# A minibinder against bacterial ATP synthase subunit delta

Target sequence: MKHKISAKKLSDTLFEISKENNLLDEVNNSVLEFDRILKINRDLKSFMQSKRYSQDEKFSILSETFGAQISNVVLTVLSYVSGVKAVDTIGQIRRNFFEKYKHEKNIVSVHATLSSDISDEDIVAMQKQLSQNLKKEADLTVEVDKSLIGGAKFRIENKFLDASIKSQLKNIKLDLMKI

Starting 71-residue minibinder: GLSEKEKRRIKKRLKRLLREVVRKGKGPIWPSFVYFLVFLEAFPEDPTPLESEQFQEVFEEALEEVEEEFQ

The binder's second helix lies across a largely nonpolar site, between a target helix bearing Met126 and Leu130 and strands bearing Phe154, Ile156 and Leu161. All structures and outcomes here are computed, not measured. Each design alters the current lead, initially the starting sequence.

## The third helix

Problem: Binder Glu67 has no steady target contact. Is E67L predicted to make a better binder?

Solution: Yes, and it becomes the current lead. Leu67 has no steady contact here either, so contacts leave the gain unexplained.

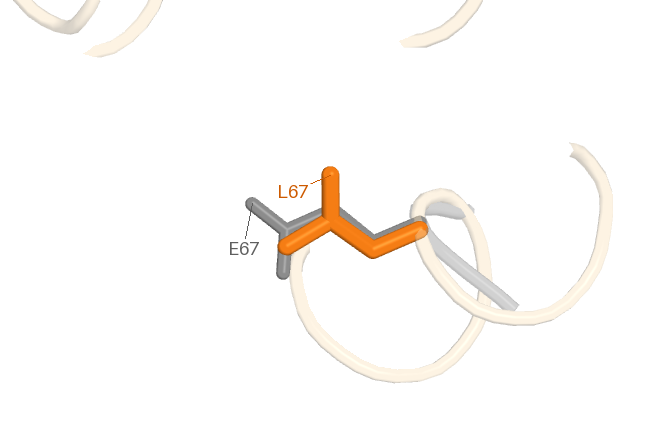
E67L, with the old side chain gray and the new one orange; target residues, blue elsewhere, are too distant to draw. Throughout, dashed lines are the polar contacts of just the one model drawn; a bond that most other predictions lack is treated as absent in the text.

## The second helix and the nonpolar patch

Problem: Binder Ile29 rests against target Leu114, Ser116, Ile118 and Gly151. Is I29K an upgrade or a downgrade?

Solution: A large predicted downgrade, with no reliable placement on the target. A charged side chain probably suits this partly nonpolar niche poorly.

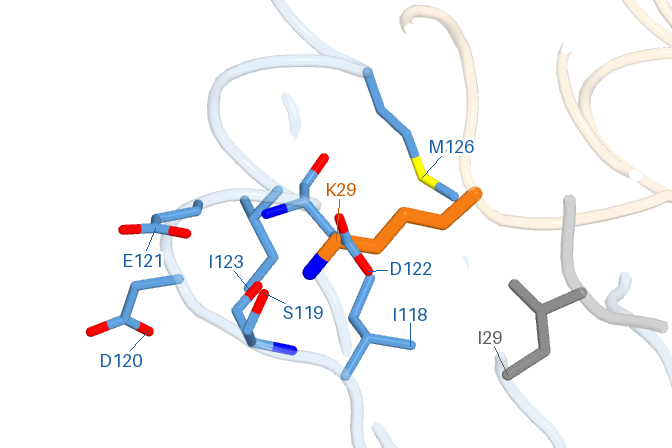
I29K overlaid on the earlier pose, near target Ile118, Asp122 and Met126.

Problem: Binder Phe33 nestles among target Met126, Gln129, Leu130 and Phe154. What does F33E do to predicted affinity?

Solution: It reduces it sharply, and no convincing complex forms. The swap likely trades aromatic packing for a buried charge.

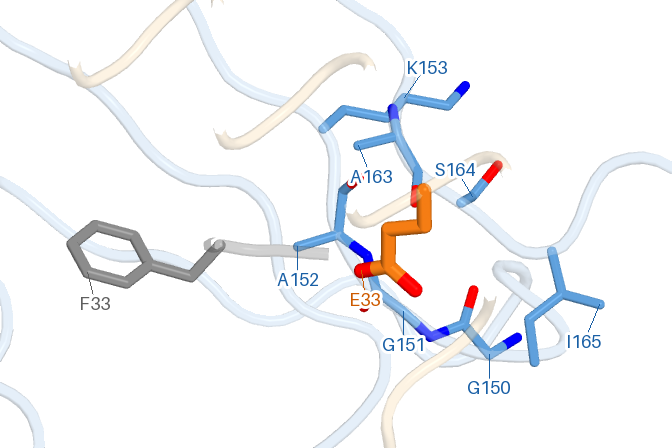
F33E overlaid on the earlier pose, near target Ala152, Lys153 and Ala163.

Problem: Binder Leu40 touches target Ile156. Is L40I a gain, a loss or neutral?

Solution: Neutral for predicted binding, so Leu40 stays. Ile40 touches target Leu134 instead, and binder Pro28 loses target Gly150. One nonpolar contact seems to substitute for another.

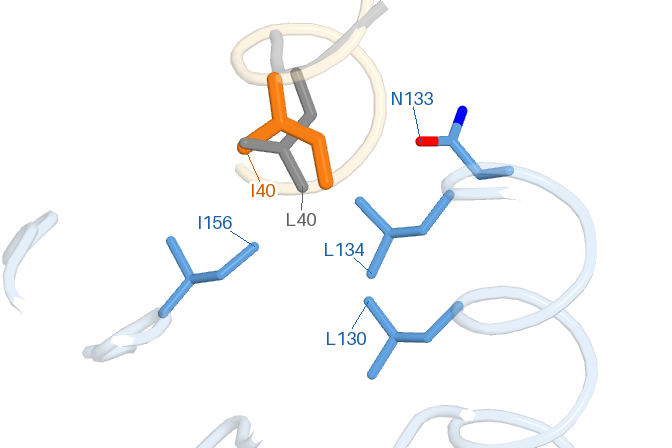
L40I beside target Leu130, Asn133, Leu134 and Ile156.

Problem: Binder Glu41 lies against target Asn133 and hydrogen-bonds to it. Is E41Y predicted to bind better?

Solution: No, far worse. Tyr41 finds no steady partner, binder Ile29 loses target Ser116, and binder Trp30 loses its hydrogen bond to target Asp122. Losing the polar link may shift the whole helix.

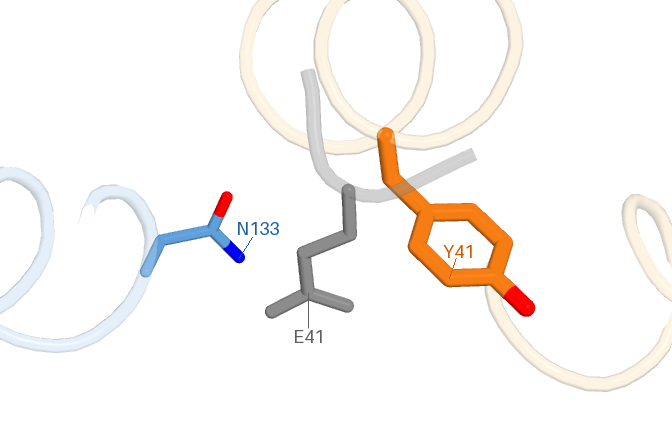
E41Y beside target Asn133.

Problem: F33Y adds a hydroxyl to the binder ring that meets target Met126, Gln129, Leu130 and Phe154. Upgrade or downgrade?

Solution: A steep predicted downgrade, leaving the binder's position uncertain. Together with F33E, this suggests that the pocket rejects polar groups even when the ring remains.

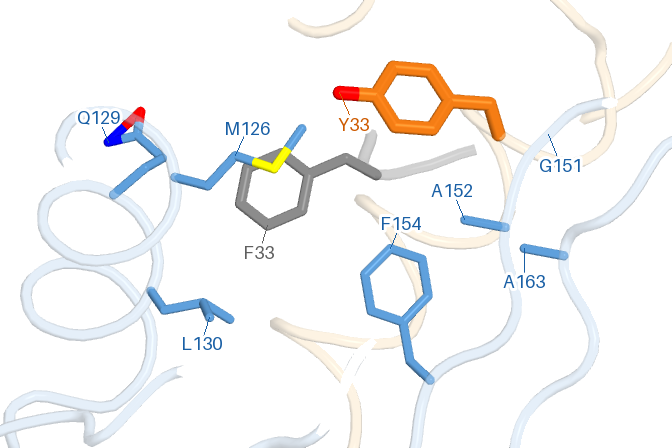
F33Y overlaid on the earlier pose, among target Met126, Leu130 and Phe154.

Problem: Binder Trp30 covers target Asp122, Ala125 and Met126, hydrogen-bonding to Asp122. How does W30Y affect predicted affinity?

Solution: It lowers it greatly, and no dependable bound arrangement emerges. Tyrosine's smaller ring probably cannot reproduce tryptophan's fit against the target helix.

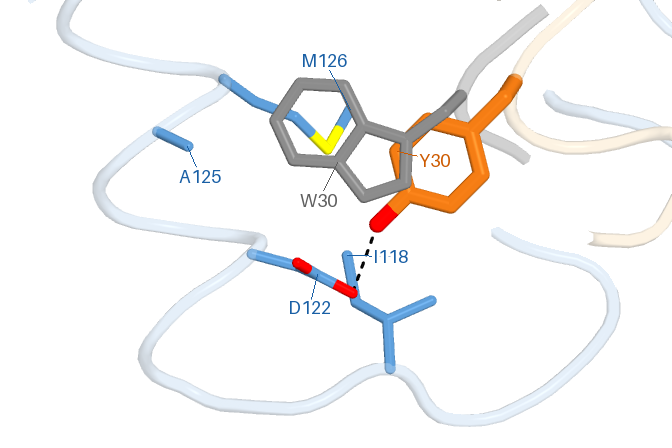
W30Y beside target Ile118, Asp122, Ala125 and Met126.

Problem: Binder Leu37 presses against target Gln129, Leu130 and Asn133. Is L37D a gain, a loss or neutral?

Solution: A heavy predicted loss, without a trustworthy placement. Short, charged aspartate likely gives up water without replacing leucine's packing.

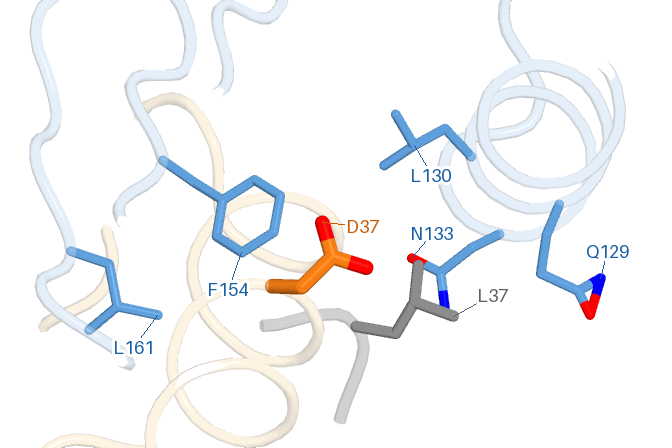
L37D overlaid on the earlier pose, near target Gln129, Leu130 and Asn133.

Problem: W30R puts arginine where the binder's tryptophan meets target Asp122, Ala125 and Met126. Is this design predicted to bind better?

Solution: No, much worse, and the modelled complex is unreliable. Arginine could in principle pair with Asp122, but both swaps here suggest that the broad indole ring matters more than a hydrogen-bond donor.

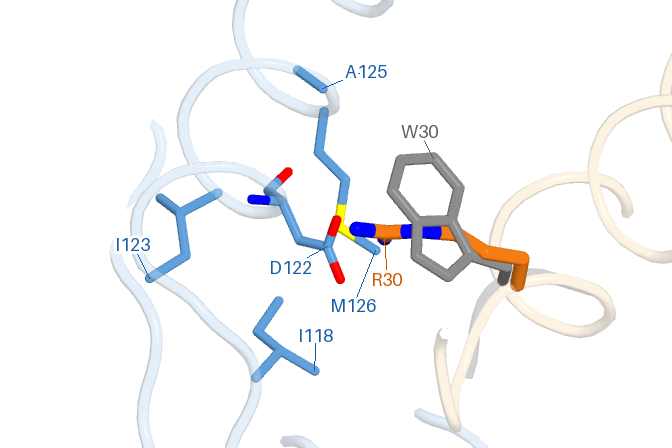
W30R overlaid on the earlier pose, near target Asp122, Ala125 and Met126.

Problem: Binder Phe36 sits among target Val110, Leu130, Phe154, Ile156 and Leu161. Is F36Q an upgrade or a downgrade?

Solution: A major predicted downgrade, with no clear docking position. Glutamine's polar amide is presumably a poor match for these hydrocarbon side chains.

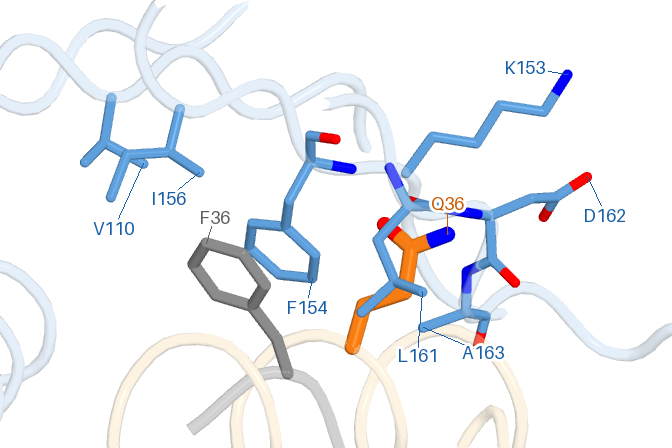
F36Q overlaid on the earlier pose, among target Val110, Phe154, Ile156 and Leu161.

## The rim of the site

Problem: Binder Phe39 leans on target Leu161. What does F39W do to predicted affinity?

Solution: It raises it, and the swap joins E67L in the current lead. Trp39 keeps Leu161 and also reaches target Lys159, so the larger ring probably covers more of the strand.

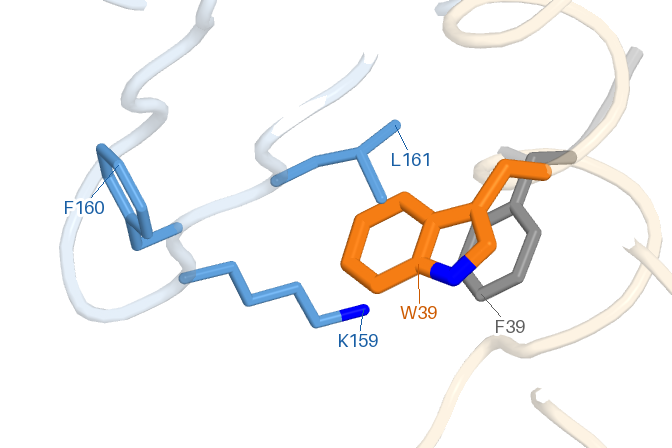
F39W beside target Lys159, Phe160 and Leu161.

Problem: Binder Pro28 contacts target Gly150, Gly151 and Ile165. Is P28A a gain, a loss or neutral?

Solution: Predicted neutral, so Pro28 stays. Ala28 keeps only Ile165, and the salt bridge from binder Lys26 to target Asp122 disappears. The lost contacts apparently contribute little.

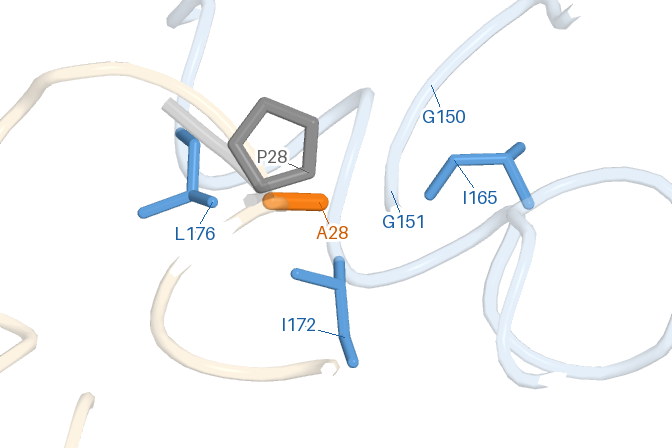
P28A near target Gly150, Gly151 and Ile165.

Problem: Binder Pro31 has no consistent target partner. Is P31L predicted to bind better?

Solution: Yes, and this design becomes the current lead. Leu31 reaches target Met177, while binder Pro28 loses target Gly150. The added nonpolar contact may explain the gain, though removing a helical proline could also contribute.

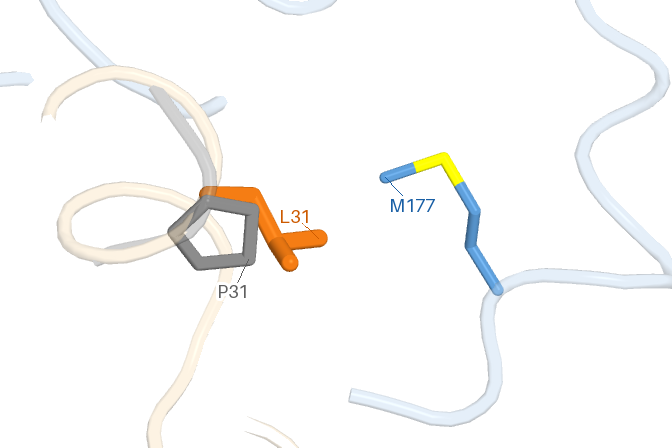
P31L beside target Met177.

Problem: Binder Trp39 spans target Lys159 and Leu161. With Leu31 present, is the reversal W39F an upgrade or a downgrade?

Solution: A predicted downgrade, so Trp39 stays. Phe39 touches only Leu161, supporting the idea that reaching Lys159 helps.

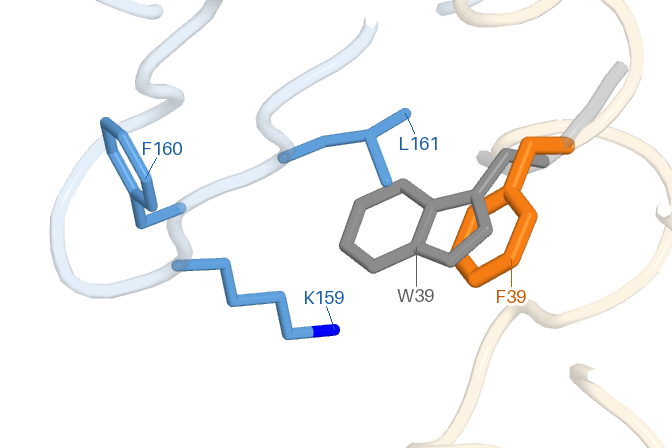
W39F beside target Lys159, Phe160 and Leu161.

Problem: Binder Ile29 now contacts target Leu114, Ile118 and Gly151. What does I29K do to the current lead's predicted affinity?

Solution: It again reduces it sharply. This time Lys29 touches target Ser116 and Ile118 and hydrogen-bonds to Ser116 and the Asp117 backbone, but leaves Leu114 and Gly151. The polar bonds apparently cannot repay the lost nonpolar fit.

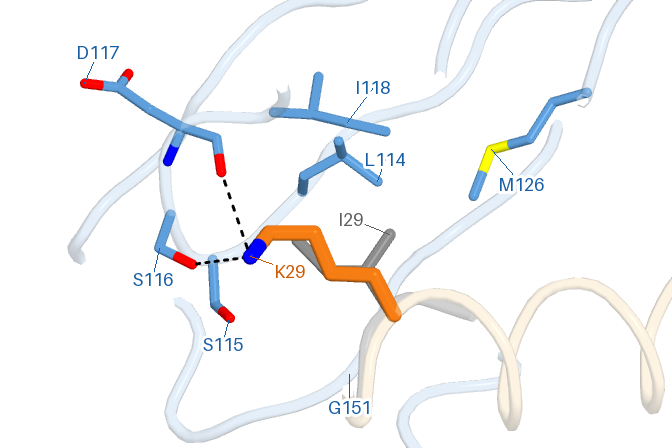
I29K near target Leu114, Ser116, Asp117 and Ile118.

Problem: Binder Leu63, on the third helix, only grazes target Met177. Is L63A a gain, a loss or neutral?

Solution: Neutral in the prediction, and the swap is not kept. Ala63 brushes target Leu176, while binder Leu67 gains contact with target Ile179. Position 63 seems peripheral.

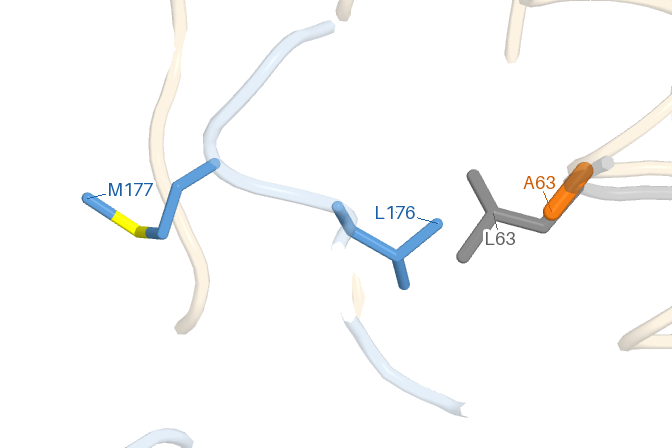
L63A beside target Leu176 and Met177.

## The whole interface

The best design carries E67L, F39W and P31L. It is predicted to bind far better than the start, with a confidently modelled interface in which binder Leu67 rests against target Leu176.

Final sequence: GLSEKEKRRIKKRLKRLLREVVRKGKGPIWLSFVYFLVWLEAFPEDPTPLESEQFQEVFEEALEEVLEEFQ

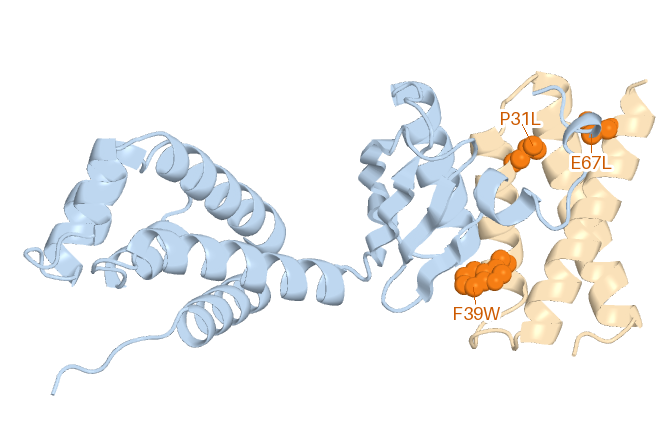
The final complex, with the target pale blue, the binder pale orange and the changed side chains as orange spheres.

The predictions favor a binder helix with a closely fitted nonpolar face: Ile29 against the target loop around Ile118, Trp30 and Leu37 along the target helix, and Phe33 and Phe36 between that helix and the strands. Hydrogen bonds accompany this face, from binder Glu41 to target Asn133 and from binder Ser32, which is never varied, to the backbone of target Ala152 and Ala163.

At the rim, they favor tryptophan at binder position 39 and leucine at 31 and 67, while positions 28, 40 and 63 tolerate the modest nonpolar swaps tried. They argue against charge at 29, 33 or 37, a hydroxyl at 33, an amide at 36, tyrosine or arginine at 30, and tyrosine in place of Glu41.